User: The target is a nucleotidyltransferase domain-containing protein from a Planctomycetota bacterium: MNPDPASLEIARSFVRRAASDVRVVEGYLFGSRARGAATEESDFDILLVSPDFEGVKPHKRPVPLFRHWDYSVSGLDLLCFTPEEFSRSRGMLSIVADVLPTAVPLHP
The starting minibinder, 71 residues long, is: MAELITERELRHLVKQFARILERYGGISLSEAEKILRKAIKKKIEEKKGRITFEDALKVFSKALDEFFDNF

In silico complex, binder last:
């Protein structure tokens, strides 16, 4: 199952704009759009990994990046992890471990 | 003139902030949306319906901060 090209381009464009604010070391599209099971009304589920989230409370991390999203397209669910948190979460029961097997990379 | 937020864009932005409140604040999406819609209602009235995307972003960011300051 693969996401459609339009979903990939929308998500990659967002990551490119977000990269102007934080060092994005990894990015992933997950959820129904990553699985090719989405409708036009489906949210985009995006996970970003950046060392610049260190020292920032989890609820504050995504807010400065929301201005880079085109809200006329659809909704966004944005998860933001430090590299250490991402690495640790992959090795345990977590949303990261749950979604990563079907996630699609958003960085070259 | 700055672009006014559309109803569709506002709905999506409310939902996005509501997810933050649910995920980290431990309240339901329904309760989170109620808080956010109450917060934006005052700004909508003040601006007579003519609010920008930046107006909404600032209102919701402040509502988030107030919620987590008391959390």
């Amino acid at each position: 199952m693969n996401p459609d090209p339009a979903s990939l381009e929308i998500a990659r464009s967002f990551v490119r704009r977000a990269a102007s604010d934080v060092r994005v070391v990894e990015g992933y599209l997950f959820g129904s759009r990553a699985r090719g099971a989405a409708t036009e009304e489906s949210d985009f589920d995006i996970l970003l990994v950046s060392p610049d989230f260190e020292g920032v409370k989890p609820h504050k991390r995504p807010v400065p990046l929301f201005r880079h999203w085109d809200y006329s397209v659809s909704g966004l669910d944005l998860l933001c992890f430090t590299p250490e948190e991402f690495s640790r979460s992959r090795g345990m029961l977590s949303i990261v471990a749950d979604v990563l097997p079907t996630a699609v990379p958003l960085h070259p | 003139m700055a672009e006014l937020i559309t109803e569709r864009e506002l709905r999506h932005l409310v939902k996005q902030f509501a997810r933050i409140l649910e995920r980290y604040g431990g309240i339901s999406l329904s309760e989170a949306e109620k808080i956010l819609r109450k917060a934006i209602k005052k700004k909508i009235e003040e601006k007579k319906g003519r609010i920008t995307f930046e107006d909404a972003l600032k209102v919701f960011s402040k509502a988030l901060d107030e919620f987590f300051d008391n959390f």
Where do they meet?

Reply: The binder's first and third helices cover a largely hydrophobic target patch that includes H59, P62, V63, F66 and Y71. Around it lie the target's acidic D43 and D77, basic K60 and R67, and a loop running through S72 to G75. All structures and binding effects described here are computed predictions, not measurements.

User: Taking the starting binder as the template, does the R19→Y mutant hold the target more tightly?

Reply: Seemingly not; its predicted grip stays similar. On binder helix 1, R19 forms a salt bridge with target D43 and rests against D77. Tyrosine hydrogen-bonds to D43 and touches target L76 and D77, which may make up for the lost charge. The template stays.

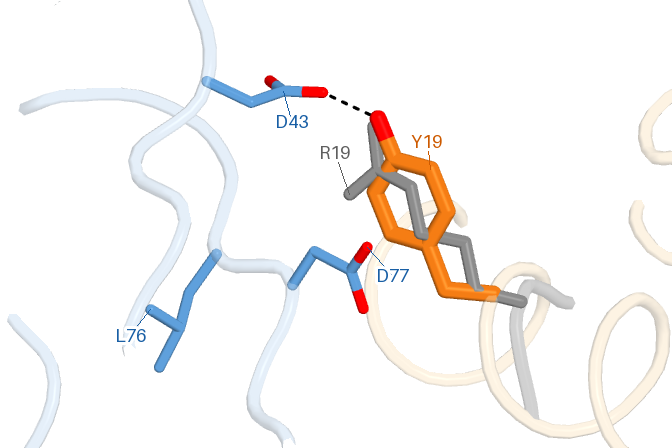
R19→Y beside target D43, L76 and D77, with the old side chain gray, the new one orange and target residues blue. These views use one predicted model apiece and draw its polar contacts as dashes; a bond that most other predictions lack is treated as absent in the text.

User: If we make R8→V, do we lose affinity?

Reply: No, predicted affinity is kept. R8, on helix 1, hydrogen-bonds to the backbone of target S72 and V73, whereas valine only grazes Y71 and S72. Binder H12 gains a bond to the target's S74 backbone, possibly compensating. The edit is not adopted.

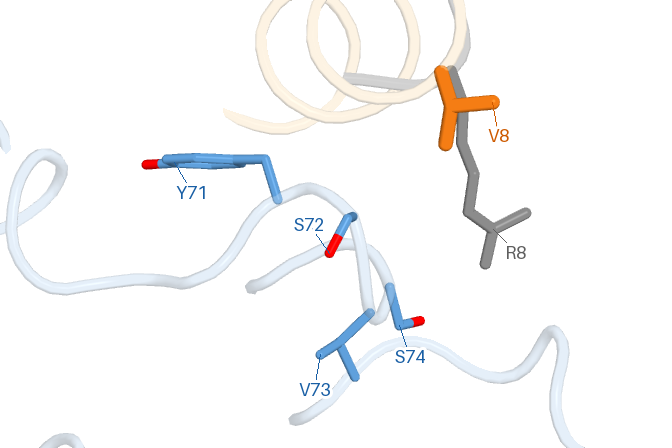
R8→V beside target Y71, S72, V73 and S74.

User: Is R8→L + L13→I a weaker or stronger partner?

Reply: Neither, by prediction. Leucine also gives up R8's backbone bonds and just brushes target S72. Farther along helix 1, isoleucine leans on target Y71 as L13 does. R8's bonds again look dispensable, and the template is unchanged.

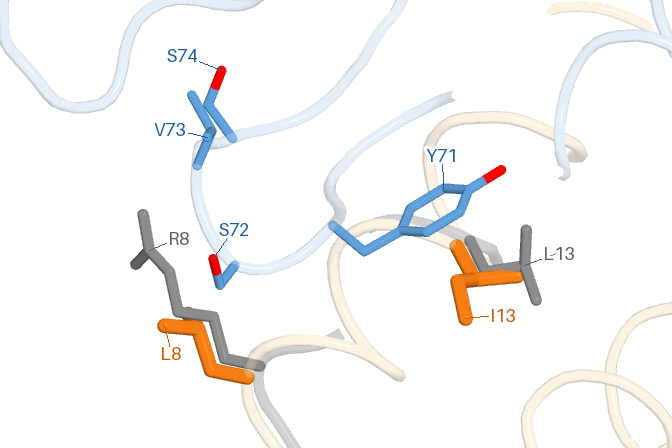
R8→L + L13→I beside target Y71, S72, V73 and S74.

User: After R23→M + F53→D, does binding go down?

Reply: Yes, predicted binding drops sharply. On helix 1, methionine keeps R23's contact with target L79 but loses the salt bridge to D77. On helix 3, F53 lies against target R67 and Y71, while aspartate makes no lasting contact. Either loss could be responsible, and both edits are discarded.

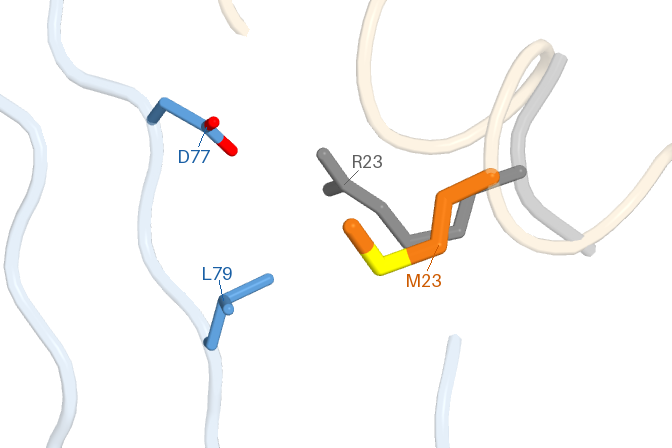
R23→M beside target D77 and L79.

User: Does H12→R hold on more tightly?

Reply: Seemingly yes, its modelled grip tightens. Arginine preserves this helix 1 position's packing against target Y71, S74 and G75 and adds hydrogen bonds to the backbone of Y71 and S72, while binder R8 loses its own bonds to that loop. Arginine is a good donor to backbone carbonyls, and position 12 may present it better. This mutant becomes the template.

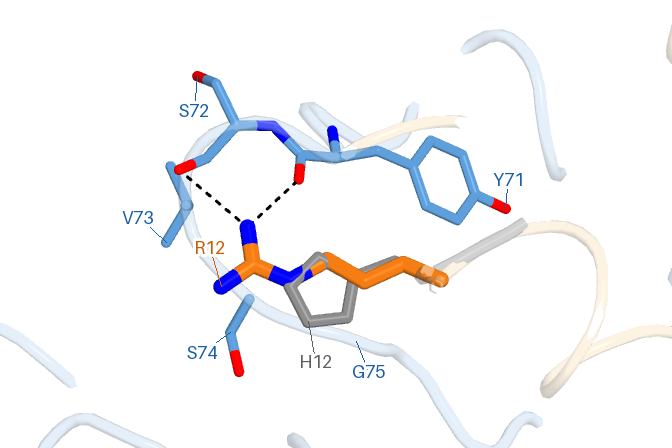
H12→R beside the target loop from Y71 to G75.

User: If we make F68→P, do we lose affinity?

Reply: Yes, predicted affinity falls. F68, late in helix 3, rests on target H59, and proline loses that contact. Binder Q16 also lets go of target Y71, and binder I20 of target P62, although binder F53 picks up target F66. Proline may distort the helix and shift the fit. The template keeps F68.

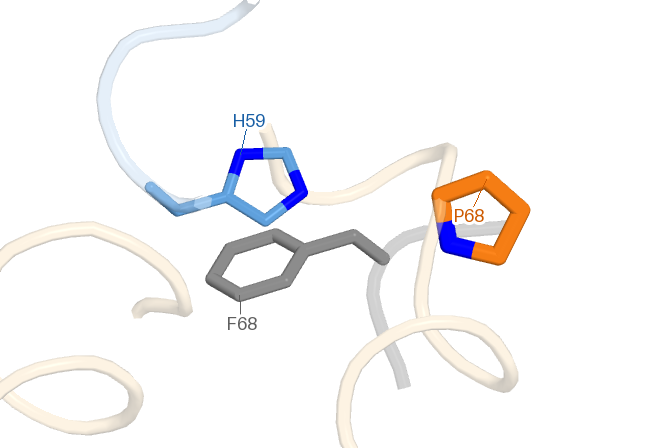
F68→P beside target H59.

User: Is F68→S a weaker or stronger partner?

Reply: Apparently neither, as modelled. Serine still touches target H59 and adds a hydrogen bond to it, though binder I20 again loses target P62. A small polar group can seemingly stand in for the ring here. The edit is not carried forward.

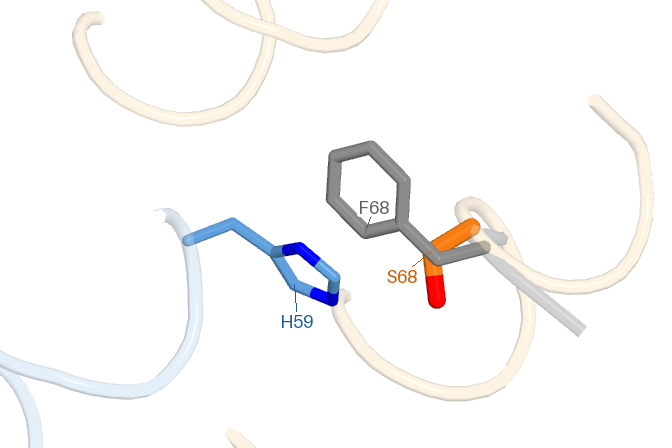
F68→S beside target H59.

User: After I20→M + E54→F, does binding go down?

Reply: No, computed binding stays level. Like I20, methionine reaches from helix 1 to target H59, P62 and F66. On helix 3, phenylalanine trades E54's salt bridge with target R67 for packing against the same residue. Both positions keep their partners, and the template stands.

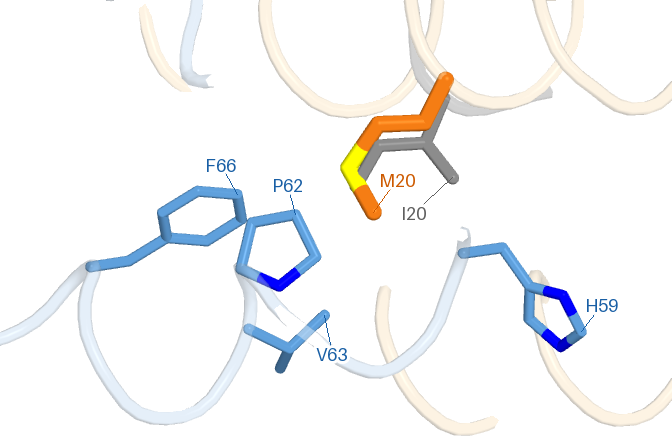
I20→M beside target H59, P62, V63 and F66.

User: Does I20→W + R23→L hold the target more tightly?

Reply: Seemingly not; its predicted grip loosens greatly. The mutant cannot be placed reliably on the target, so its contacts offer no explanation. Tryptophan may be too bulky for I20's place against target H59, P62 and F66, and leucine cannot reproduce R23's salt bridge with target D77. Neither edit is kept.

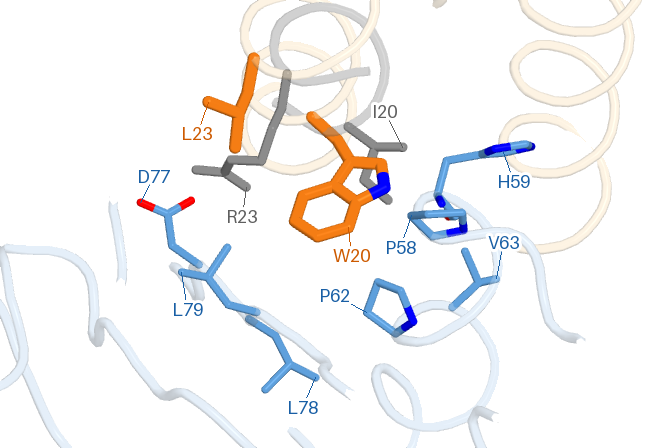
I20→W + R23→L beside target P58, H59, P62, V63 and D77 to L79.

User: If we make R19→Y now that the template carries R12, do we lose affinity?

Reply: No, affinity is expected to hold. A hydrogen bond again replaces the salt bridge to target D43, and contact with target D77 persists. The template retains R19.

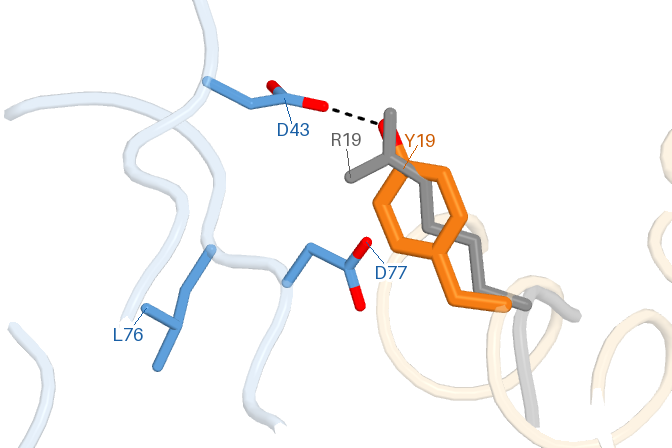
R19→Y beside target D43, L76 and D77.

User: Is Q16→A + L57→F a weaker or stronger partner?

Reply: Stronger, the prediction suggests. On helix 1, Q16 touches target F66, Y71 and L76, hydrogen-bonding to Y71 and the L76 backbone; alanine keeps only the F66 contact. On helix 3, the template's L57 meets target F66, whereas phenylalanine lies against V63 and R67. The larger ring may fill the hydrophobic patch better, perhaps with alanine making room, but neither edit is tested alone. Both enter the template.

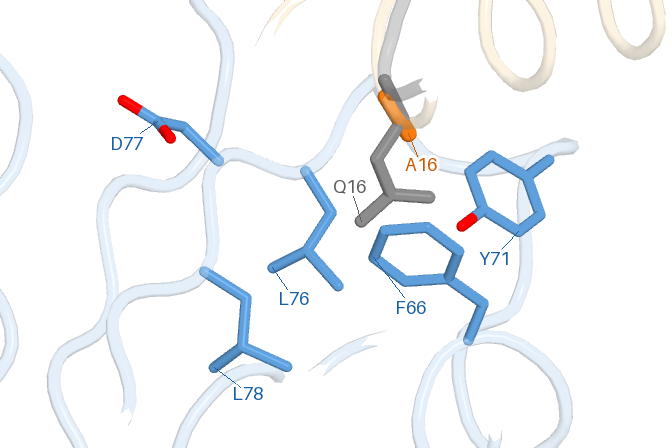
Q16→A beside target F66, Y71 and L76 to L78.

User: After R23→V + F68→E, does binding go down?

Reply: Yes, predicted binding declines. Valine loses R23's hold on target D77 and L79, and binder R19 loses its salt bridge to target D43. Glutamate stays against target H59 and pairs with target K57 and K60, while binder F71 also reaches H59. The losses at the acidic edge may outweigh these gains, though the edits' effects cannot be separated. The template stays.

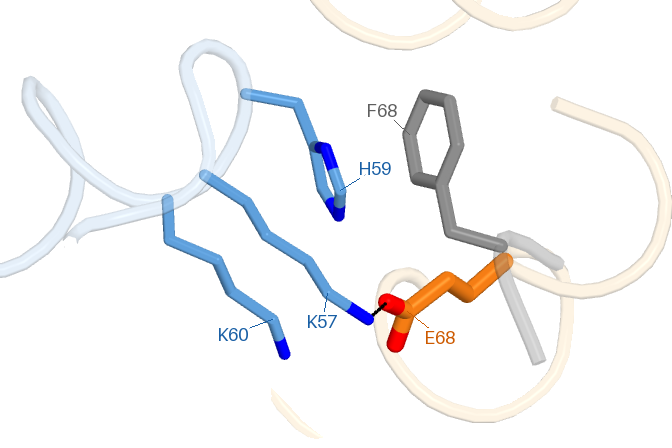
F68→E beside target K57, H59 and K60.

User: Does I40→L + D55→E hold on more tightly?

Reply: Seemingly not; the computed grip is similar. Binder positions 40, on helix 2, and 55, on helix 3, have no persistent target contact before or after these conservative edits. Neither is adopted.

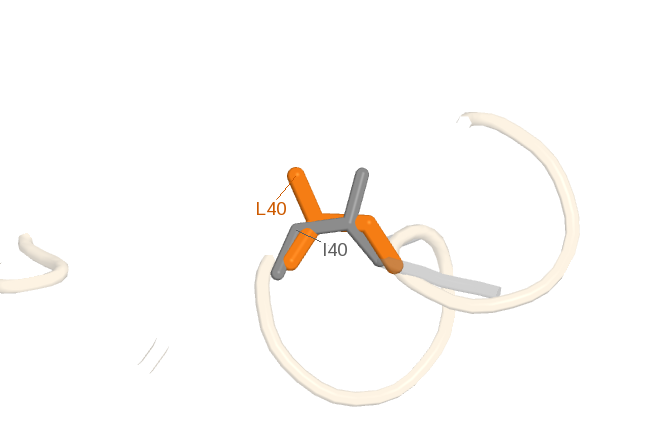
I40→L, with no target residue near enough to be drawn.

User: If we make V14→I + R19→L, do we lose affinity?

Reply: No, modelled affinity is maintained. Position 14, on helix 1, does not engage the target steadily with either side chain. In this template R19 forms salt bridges with target D43 and D77; leucine loses both but still rests against D77. The template is unchanged.

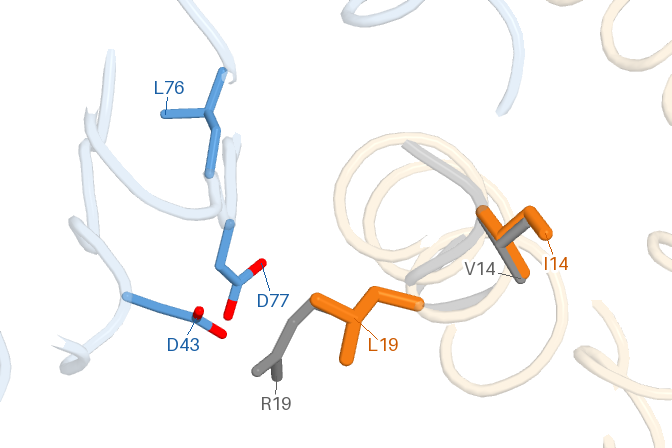
V14→I + R19→L with target D43, L76 and D77.

User: Is I20→V a weaker or stronger partner?

Reply: Apparently neither, in the prediction. The shorter valine no longer reaches target P62 but keeps H59 and F66, which seems sufficient. I20 remains in the template.

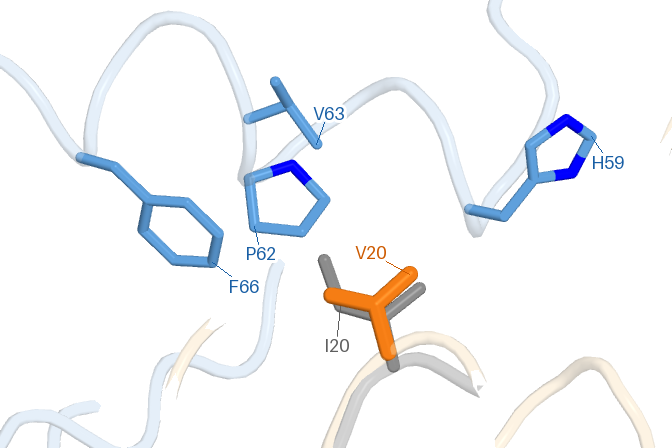
I20→V beside target H59, P62, V63 and F66.

User: After R19→L alone, does binding go down?

Reply: No, it is predicted to stay level. Leucine again keeps contact with target D77 while giving up the salt bridges to D43 and D77. Together with the tyrosine mutants, this suggests that charge at binder position 19 adds little. The edit is not kept.

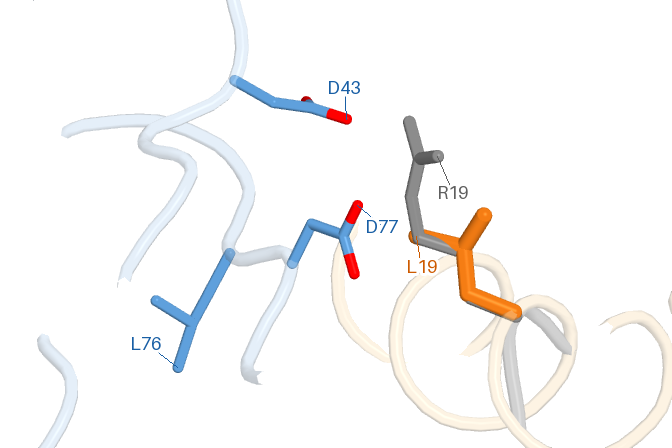
R19→L beside target D43, L76 and D77.

User: Which design comes out best overall?

Reply: The template carrying H12→R + Q16→A + L57→F, predicted to bind far better than the start: MAELITERELRRLVKAFARILERYGGISLSEAEKILRKAIKKKIEEKKGRITFEDAFKVFSKALDEFFDNF

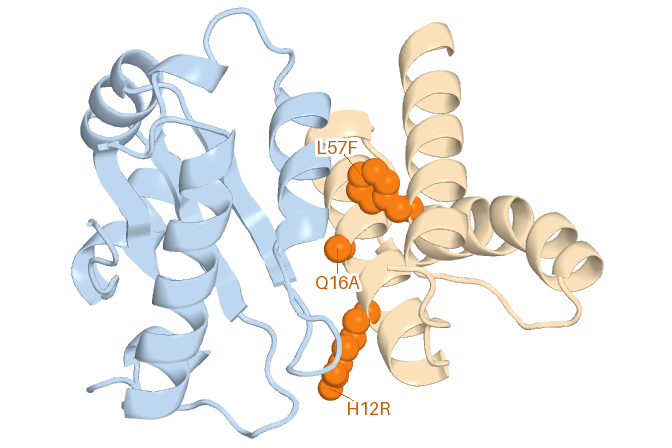
The final complex, with the target pale blue, the binder pale orange and the side chains that differ from the start as orange spheres.

User: What does this target want from a binder?

Reply: The predictions favor a hydrophobic center with polar anchors around it. Binder L13, F17, I20, Y24, F53 and F57 cover the target surface from P58 to Y71, although F17 and Y24 are never varied. A small residue at binder position 16 and an aromatic at 57 are favored as a pair, and position 20 accepts isoleucine, valine or methionine.

At the edges, they favor arginine at binder position 12, bonding to the target's Y71 and S72 backbone, and probably at 23, pairing with target D77. Every mutant lacking R23 fares worse, though each carries a second edit. Binder positions 8 and 19 tolerate uncharged replacements, and 68 can meet target H59 with phenylalanine or serine.

The predictions argue against proline at 68, and against replacing R23 alongside aspartate at 53, tryptophan at 20 or glutamate at 68.